Substitutions in an antibody Fv designed against an ArsR-type protein

The target is an HTH arsR-type domain-containing protein from Rhodospirillales.

Target sequence: MTEEGTRALSRRTIPRPDAADAELARLARALAHPARVRVLRLLARRDGCIGCDIVADLALAQSTVSEHLRILKAAGLIEGEVDGPRVCYRLRREGLARLKALAAAL

Starting Fv, numbered sequentially along each chain: VH: QVQLVQSGAEVKKPGASVKVSCKASGYTSTSDGMNWVRQAPGQGLEWMGWILLSDGDTNYAQKVQGRVTMTADTSTSTAYMDLRSLRSDDTAVYYCARRDWSKSYYYDGALDVWGQGTTVTVSS VL: DIVMTQTPLSLSVTPGQPASISCKSSQSLVFEFGIIDLYWYLQKPGQPPQLLIYEASKRASGVPDRFSGSGSGTDFTLKISRVEAEDVGIYYCMQHLERSRTFGQGTKVEIK

Co-folded model of the target and the binder:
């Protein structure tokens, strides 16, 4: 089978796995916990940076608030700012917009 | 101690523009919003909007949408409120306000530091 | 927009007597995790407003304990257990839900 014939078939019939699918999967995994969805809802309705102690109050039945924040930050959905011994978090609007766009394209 | 110092009083004619400045000194964070609130003579407080200092995101009250632009210069810790197409009912004292990060960093809605106010008079 | 309604609009109090101010919102101010986005301010004559109460019931730093806030949902109350001369001014409630703010009309408190 010629190299040209193989490329033609690949272009026409192969499902289109791409970086957008992988990106959406990473973002979806970041939201696959109710506590993380609630953190995003809280941060989406604030106009400033929220200290981690308030976020700790969100963890009604949960002992790993810092791990939830780490996961959301690693996914690019929130960002932190360090100010001396304090850290605050806010929604990274670009990340949320990207998630919405990728989901809408399904 | 955070302090907010605003620019001086302004007298304007209808149709002109005014730009009020608000300089922060002391401990401040760029993660907070600077709010603008005005008070017409003998009237209550009216929120005009805010700007998030870190990225310039803004949210304006509907009544002033289209006539106001809020900006910030993080290198000088100064916020600005530019109100255009002035009318006589824009005559007011204009305040900047924000949270004091050191006292209330959990409560981004709190306005516990206020500028001294800037009187803007619009008269024909 | 969330409408904030204060009653009374004016209050004349004998020195040393209690005062009570009501604030009602057009919708619940209870947000995720029980956060209550209701604030109280005092504007003394010739001064900018100053924060008295945040989260409906928590006193700001330096606010005397004769000031207390209560309420949840849509109905909120500010109480002054014993009004003093320095408490004269206009009291405002404010909501901070949905990245915007709305003030009540104000309640003027005077000493008679």
């Amino acid at each position: 089978m010629t190299e040209e014939g193989t490329r033609a078939l690949s272009r026409r019939t192969i499902p289109r796995p791409d970086a957008a699918d992988a990106e959406l999967a990473r973002l979806a995994r970041a939201l696959a916990h109710p506590a993380r969805v609630r953190v995003l809802r809280l941060l989406a309705r604030r106009d400033g940076c929220i200290g981690c102690d308030i976020v700790a109050d969100l963890a009604l039945a949960q002992s790993t608030v810092s791990e939830h924040l780490r996961i959301l930050k690693a996914a690019g959905l929130i960002e932190g700012e360090v100010d001396g011994p304090r850290v605050c978090y806010r929604l990274r609007r670009e990340g949320l917009a990207r998630l919405k766009a990728l989901a809408a394209a399904l | 101690q955070v302090q907010l110092v605003q620019s001086g009083a302004e007298v304007k004619k209808p149709g002109a523009s005014v730009k009020v400045s608000c300089k922060a000194s002391g401990y401040t964070s760029t993660s907070d919003g600077m709010n603008w609130v005005r008070q017409a003579p003998g009237q209550g407080l009216e929120w005009m909007g805010w700007i998030l200092l870190s990225d310039g995101d803004t949210n304006y009250a509907q009544k002033v949408q289209g006539r106001v632009t809020m900006t910030a210069d993080t290198s000088t810790s100064t916020a600005y409120m530019d109100l255009r197409s002035l009318r006589s009912d824009d005559t007011a004292v204009y305040y900047c306000a924000r949270r004091d990060w050191s006292k209330s960093y959990y409560y981004d809605g709190a306005l516990d530091v206020w500028g001294q106010g800037t009187t803007v008079t619009v008269s024909s | 927009d969330i409408v904030m309604t204060q009653t009374p609009l004016s209050l004349s109090v004998t020195p040393g007597q209690p005062a009570s101010i009501s604030c009602k919102s057009s919708q619940s101010l209870v947000f995720e995790f029980g956060i209550i986005d209701l604030y109280w301010y005092l504007q003394k004559p010739g001064q900018p407003p100053q924060l008295l109460i945040y989260e409906a019931s928590k006193r700001a730093s330096g606010v005397p304990d004769r000031f207390s806030g209560s309420g949840s949902g849509t109905d909120f109350t500010l109480k002054i257990s014993r009004v003093e001369a320095e408490d004269v001014g206009i009291y405002y409630c404010m909501q901070h839900l949905e990245r915007s703010r709305t003030f009540g009309q104000g309640t003027k408190v005077e000493i008679k």

All structures and binding outcomes here are computed, and none has been measured.

The first candidate carries light-chain I35N, and its predicted binding drops. Ile35 only grazes the target's Leu42 and Arg46. With the polar asparagine in its place, no reliable pose emerges, so the contacts cannot explain the decline. The starting design remains the current lead.

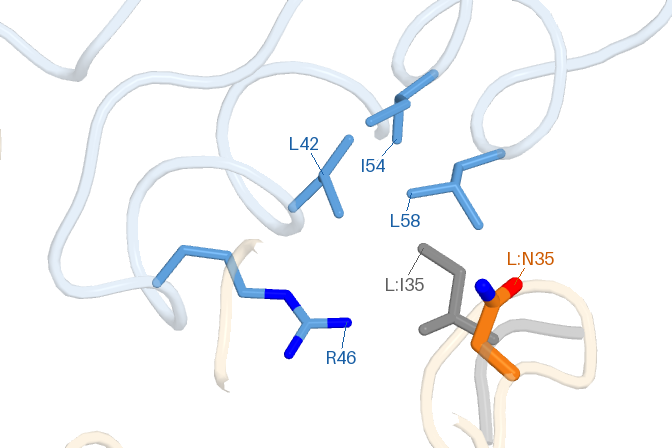
Light-chain I35N near target Leu42, Arg46, Ile54 and Leu58, with the old side chain gray, the new one orange and target residues blue. These views use one predicted model apiece and draw its polar contacts as dashes; the text follows the consensus of the predictions, so the two can differ.

For heavy-chain G33A with D57S, predicted affinity is about unchanged. In CDR-H1, Ala33 rests against target Asp47, which glycine hardly reached. In CDR-H2, Ser57 gives up the salt bridge from Asp57 to target Arg93. The effects may cancel, or both may be small, and neither substitution is kept.

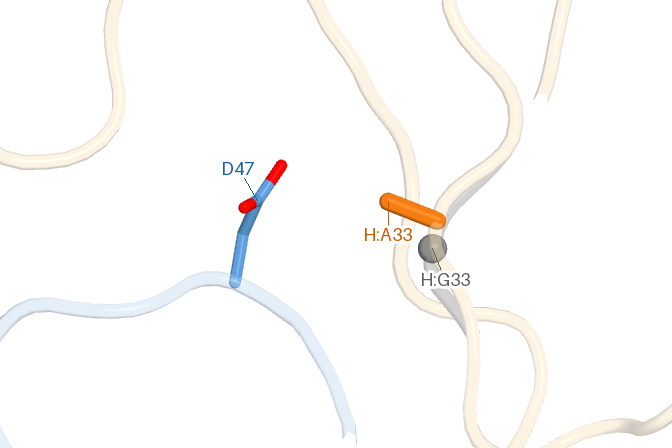
Heavy-chain G33A beside target Asp47.

Heavy-chain S29A modifies the binder next, and modelled affinity holds steady. Ser29 brushes target Glu81 and Asp83, and alanine adds only faint contact with Cys49 and Cys88. Exchanging one small side chain for another seems to matter little here, and the current lead stands.

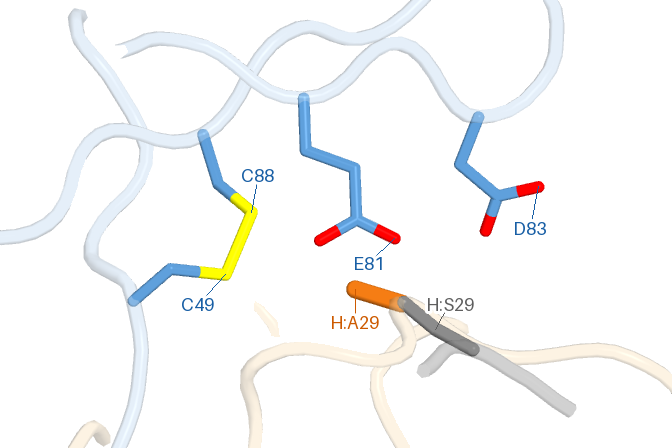
Heavy-chain S29A with target Cys49, Glu81, Asp83 and Cys88.

When heavy-chain S54V and Y105I are tried together, binding stays level in the model. Valine cannot make the hydrogen bond that Ser54 offers target Arg90. In CDR-H3, Ile105 trades the tyrosine's contacts with target Gly51 and Arg86 for nonpolar packing against Ile50 and Ile54, while heavy-chain Tyr106 loses its hold on Ile54. Packing appears merely redistributed, and the pair is set aside.

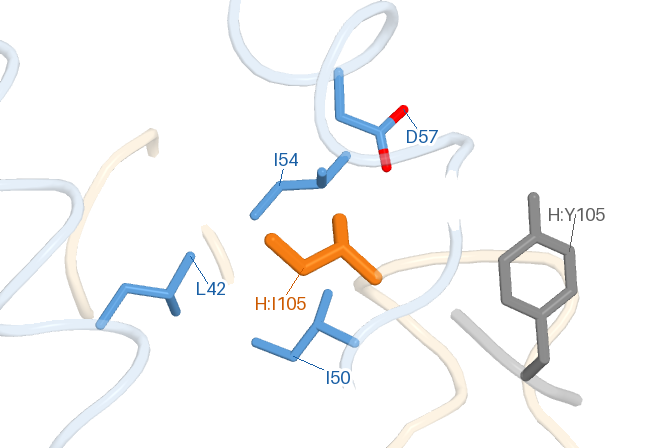
Heavy-chain Y105I near target Leu42, Ile50, Ile54 and Asp57, with the old binder laid onto the new pose.

With heavy-chain Y27M and Y107R, expected affinity declines from the current lead. Tyr27 hydrogen-bonds to target Asp83, and Tyr107 lies against target Ile54. Methionine lacks the hydroxyl, and arginine brings charge to a nonpolar contact. Either could be responsible, but the candidate has no dependable pose to inspect. Both tyrosines stay.

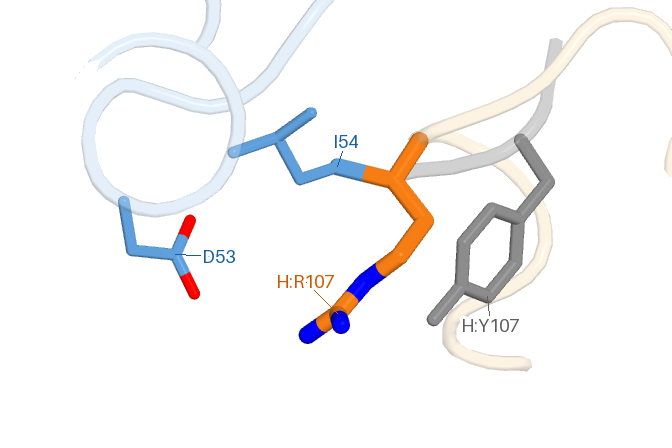
Heavy-chain Y107R near target Asp53 and Ile54.

The next candidate combines heavy-chain S29L and G33S, and predicted affinity rises. Leu29 packs against target Glu81, which serine only skimmed. Ser33 hydrogen-bonds to both the side chain and backbone of target Asp47, something neither glycine nor alanine can do through its side chain. Longer reach and a well-placed hydroxyl are both plausible contributors, though their shares cannot be separated. This candidate becomes the current lead.

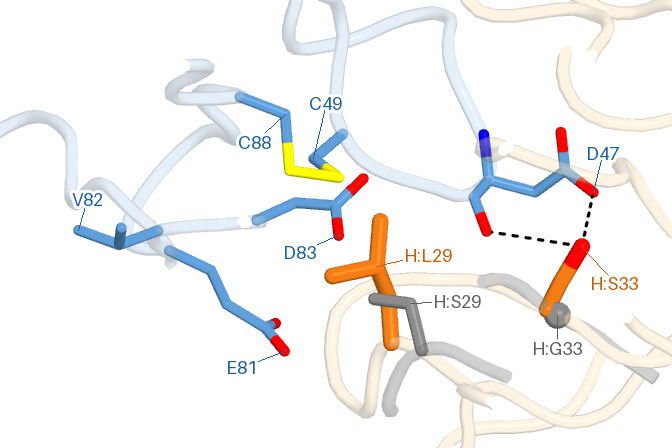
Heavy-chain S29L and G33S with target Asp47, Cys49, Glu81, Asp83 and Cys88.

Heavy-chain S102E is then tried with light-chain R101H, and binding drops in the model. Ser102 has no consistent contact in the current lead; glutamate pairs with target Arg86 but also approaches the like charge of Asp83. In CDR-L3, the shorter, mostly neutral histidine loses Arg101's salt bridge to target Asp47, and heavy-chain Ser33 loses its hydrogen bonds there too. Repulsion or poorer support for Asp47 could account for the decline, and the pair is discarded.

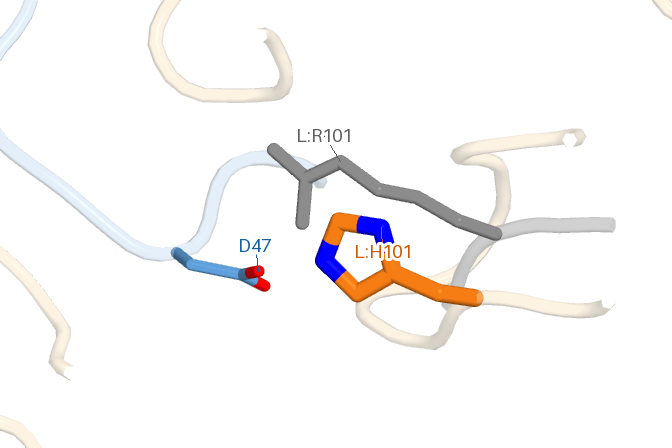
Light-chain R101H beside target Asp47.

For heavy-chain L29Y, computed affinity shows no real departure from the current lead. Tyrosine preserves the packing against target Glu81 and adds a hydrogen bond to Asp83, but heavy-chain Ser33 loses part of its contact with target Asp47. The position evidently has room for a ring without profiting from it, so Leu29 stays.

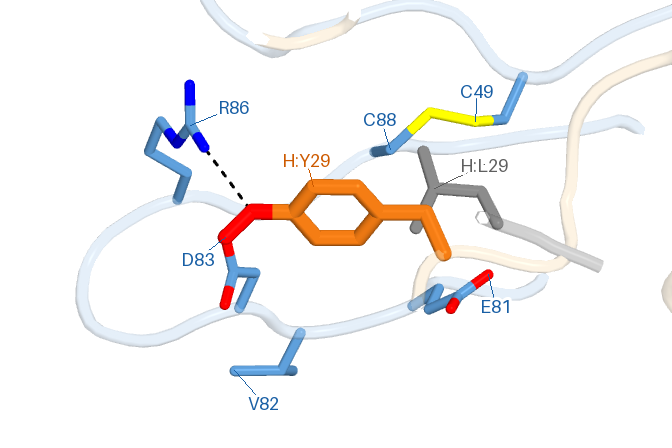
Heavy-chain L29Y with target Cys49, Glu81, Asp83, Arg86 and Cys88.

Heavy-chain W50R and light-chain D37E come next, and predicted affinity falls. Arg50 adds a salt bridge to target Asp47, where tryptophan only packed, and Glu37 retains the aspartate's bridge to target Arg46. However, heavy-chain Leu29 and Ser31 no longer pack against target Glu81, and Ser33 loses its bond to the Asp47 backbone. A new charge pair may not repay disturbance of CDR-H1. Neither substitution is retained.

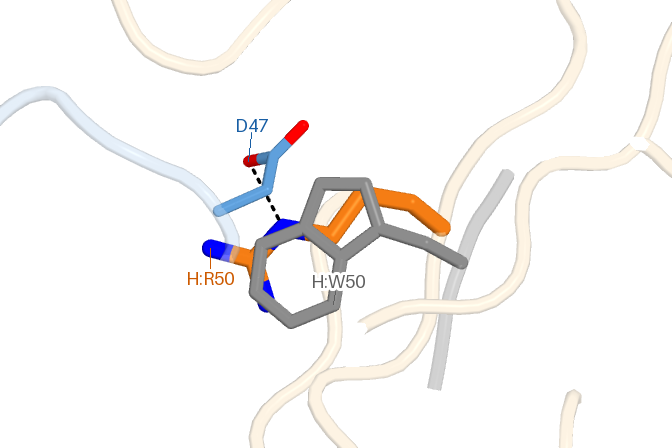
Heavy-chain W50R beside target Asp47.

Trying heavy-chain L29S with L52E lowers modelled binding. Serine gives up Leu29's packing against target Glu81. In CDR-H2, Glu52 replaces leucine's packing on target Arg90 with a salt bridge and bonds to the Gly48 backbone, but heavy-chain Asp55 loses its own bridge to Arg90. The new ion pair may simply displace an old one, and the current lead is unchanged.

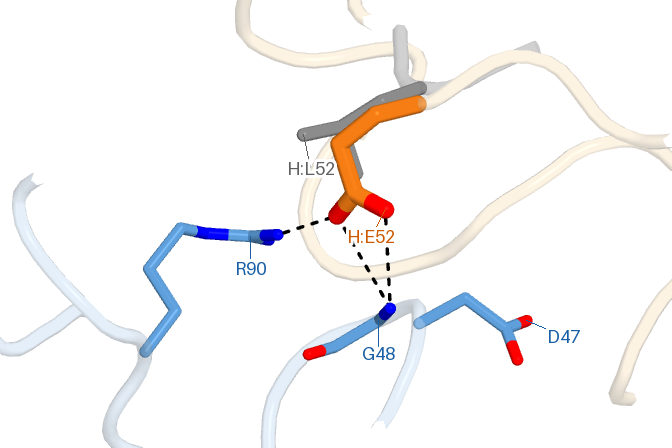
Heavy-chain L52E with target Asp47, Gly48 and Arg90.

With heavy-chain D57E alone, predicted affinity improves. Asp57 bridged to target Arg93 in the starting design but scarcely reaches it in the current lead. Glutamate, longer by a methylene group, restores the salt bridge. Heavy-chain Leu29 also gains packing against target Cys88, and Asp32 bonds to the Cys49 backbone. Since the earlier candidate with Ser57 held level, the gain may reflect this wider settling as well as the bridge. Glu57 is carried forward in the current lead.

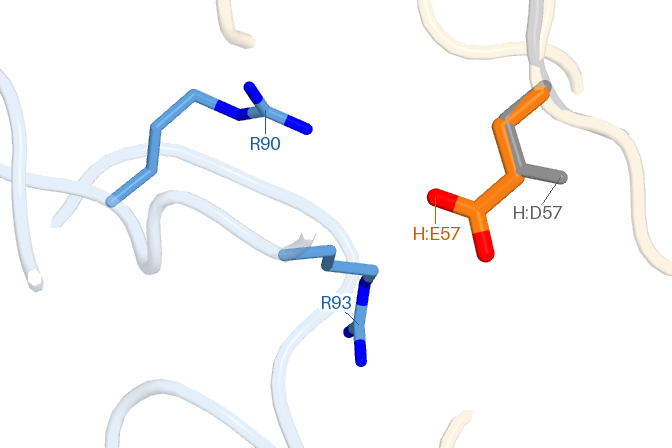
Heavy-chain D57E with target Arg90 and Arg93.

Heavy-chain Y106S and D108Y next alter CDR-H3, and expected affinity falls sharply. Tyr106 touches target Asp53 and Ile54 only lightly, and serine makes similarly faint contact with target Asp57. Tyr108 packs against target Arg46 and Ile50 but cannot reproduce the aspartate's salt bridge to Arg46, and several CDR-H1 contacts disappear. Lost charge pairing is a likely cause, although Y106S may contribute. Both are dropped.

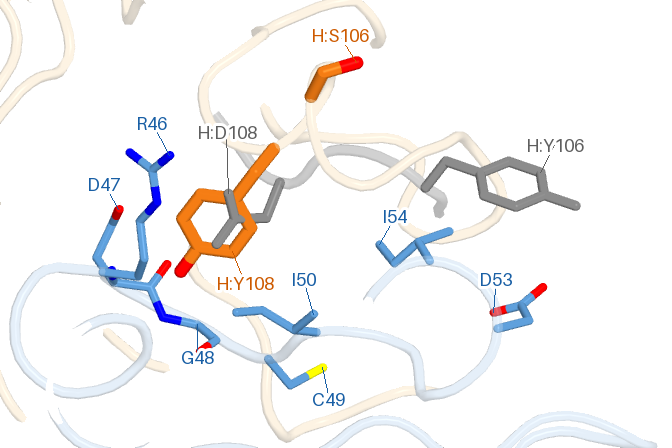
Heavy-chain D108Y and Y106S near target Arg46, Asp47, Ile50, Asp53 and Ile54.

A candidate with heavy-chain D32Y and S54D binds less well, according to the model. Tyr32 lies against target Cys49 but forfeits the aspartate's hydrogen bond to its backbone. Asp54 bridges to target Arg90, which serine now barely reaches, yet sits close to Glu81. The lost bond and the neighboring like charge may outweigh the bridge, and the current lead stands.

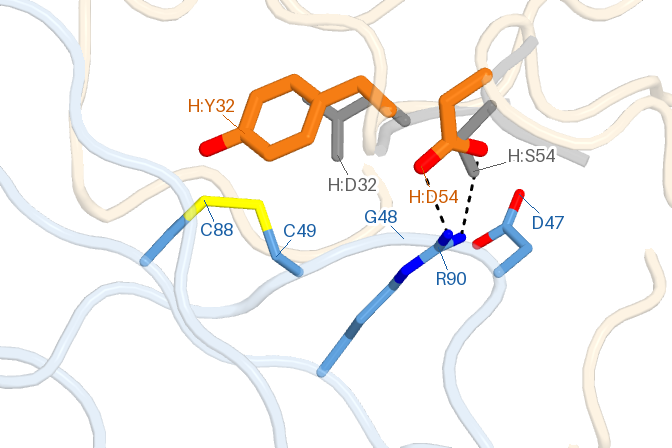
Heavy-chain D32Y and S54D with target Asp47, Gly48, Cys49, Cys88 and Arg90.

For heavy-chain L29Y with D108G, computed affinity declines. This time Tyr29 makes no lasting contact, whereas leucine packs against target Glu81 and Cys88. Glycine removes Asp108's packing and salt bridge with target Arg46. Because L29Y alone was neutral in an earlier lead, suspicion falls mainly on D108G, though that background differed. Neither is kept.

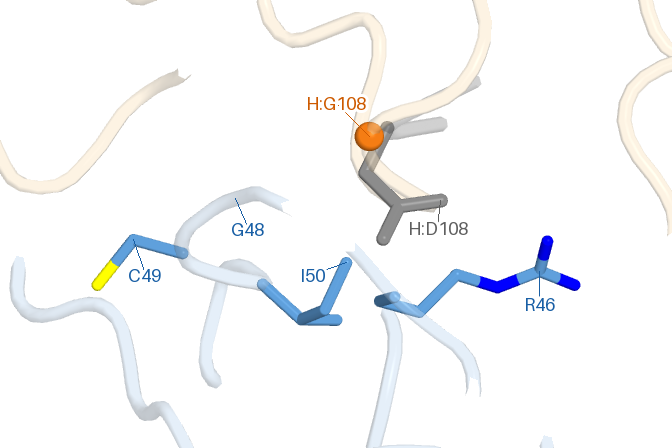
Heavy-chain D108G near target Arg46, Gly48, Cys49 and Ile50.

Heavy-chain L52W is introduced on its own, and predicted affinity falls steeply. Tryptophan packs against target Asp47, as leucine does in the current lead. The losses lie in CDR-H1, where heavy-chain Leu29 leaves target Cys88 and Thr30 loses its hydrogen bonds to Glu81. The bulky indole probably pushes the neighboring loop out of position, and the substitution is discarded.

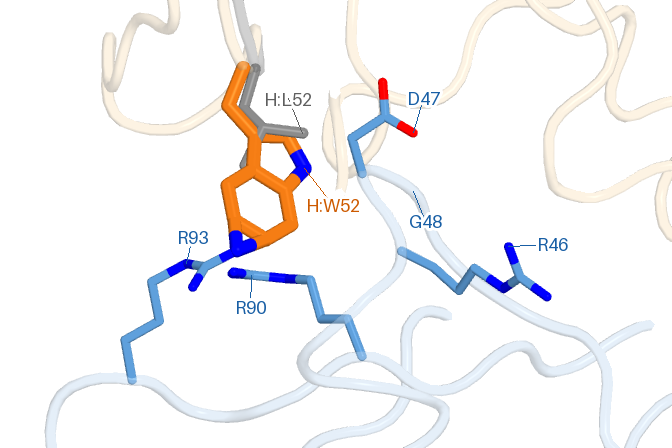
Heavy-chain L52W with target Arg46, Asp47, Gly48, Arg90 and Arg93.

When heavy-chain L52I and Y105K are tried, binding rises in the model. Isoleucine, the same size as leucine but branched nearer the backbone, shifts the packing from target Asp47 to Arg90. Lys105 abandons the tyrosine's contact with target Arg86 and only grazes Ile54. Nearby, heavy-chain Tyr107 gains packing against Ile54 and Asp108 bonds to the Asp47 backbone, which heavy-chain Ser33 releases. The benefit may therefore be indirect, and neither substitution can be credited alone. Both enter the current lead.

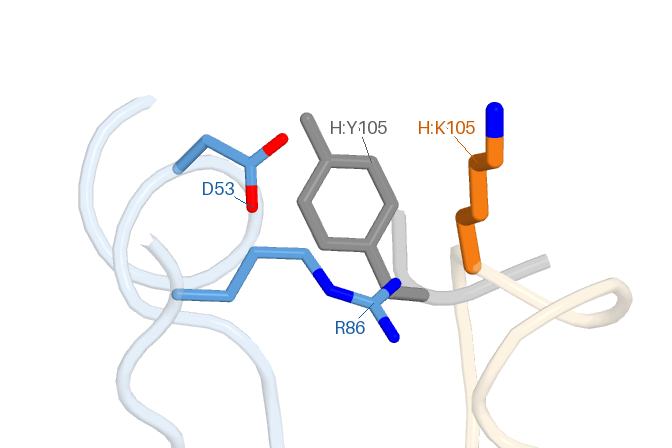
Heavy-chain Y105K near target Asp53 and Arg86.

With heavy-chain Y107F, predicted affinity is essentially level. Phenylalanine keeps the tyrosine's packing against target Ile54 and Leu58 and extends it to Arg46 and Ile50. The hydroxyl appears dispensable on this largely nonpolar patch, but removing it brings no clear gain, so Tyr107 stays.

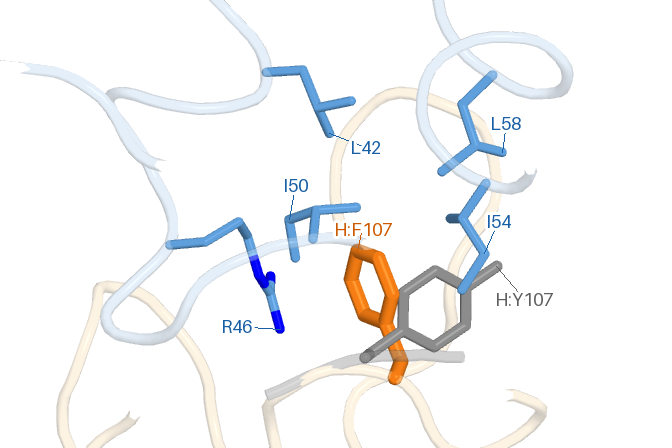
Heavy-chain Y107F with target Leu42, Arg46, Ile50, Ile54 and Leu58.

The best design overall carries heavy-chain S29L, G33S, L52I, D57E and Y105K, with the light chain unchanged. It is predicted to bind far better than the starting design, and its modelled interface is moderately confident.

Final sequence: VH: QVQLVQSGAEVKKPGASVKVSCKASGYTLTSDSMNWVRQAPGQGLEWMGWIILSDGETNYAQKVQGRVTMTADTSTSTAYMDLRSLRSDDTAVYYCARRDWSKSKYYDGALDVWGQGTTVTVSS VL: DIVMTQTPLSLSVTPGQPASISCKSSQSLVFEFGIIDLYWYLQKPGQPPQLLIYEASKRASGVPDRFSGSGSGTDFTLKISRVEAEDVGIYYCMQHLERSRTFGQGTKVEIK

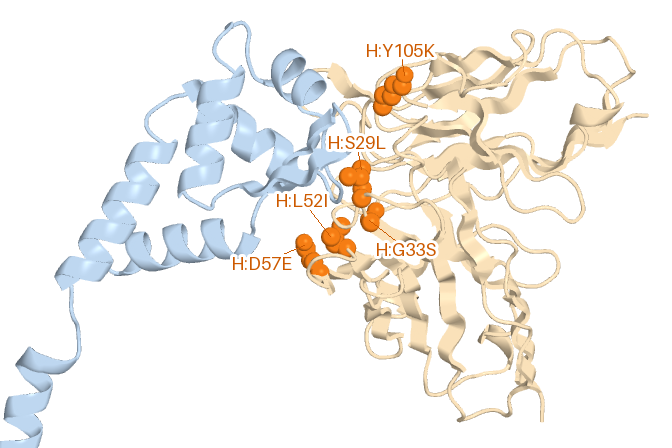
The whole final complex, with the target pale blue, the binder pale orange and side chains that differ from the start as orange spheres.

The predictions favor a binder that surrounds the target's loop from Arg46 to Gly51 with complementary polar groups. Target Arg46 is met by the acids of heavy-chain Asp108 and light-chain Asp37. Target Asp47 is held by light-chain Arg101 and His96, the small hydroxyl of heavy-chain Ser33 and the ring of heavy-chain Trp50. Heavy-chain Asp32 and Arg99 bond to the backbone of target Cys49.

On the target's strands, the models favor a side chain that packs against Glu81 and Cys88, such as heavy-chain Leu29, and a medium-sized aliphatic residue at heavy-chain position 52 beside target Arg90. An acid with enough reach, heavy-chain Glu57, pairs with target Arg90 and Arg93, while heavy-chain Trp101 spans target Asp83, Arg86 and Cys88. The helical patch of Leu42, Ile54 and Leu58 suits nonpolar surfaces, supplied by heavy-chain Tyr106 and Tyr107 and light-chain Phe31, Phe33 and Ile35. Light-chain Glu32 and Glu98 meet the adjacent target arginines, Arg41 and Arg45.

The clearest things to avoid, by these predictions, are tryptophan at heavy-chain position 52 and asparagine at light-chain position 35. Paired substitutions also caution, less conclusively, against removing the charge of heavy-chain Asp108 or light-chain Arg101, putting charge at heavy-chain position 107, and adding acids beside target Glu81 or Asp83. A new salt bridge is favored only when the surrounding contacts largely survive it.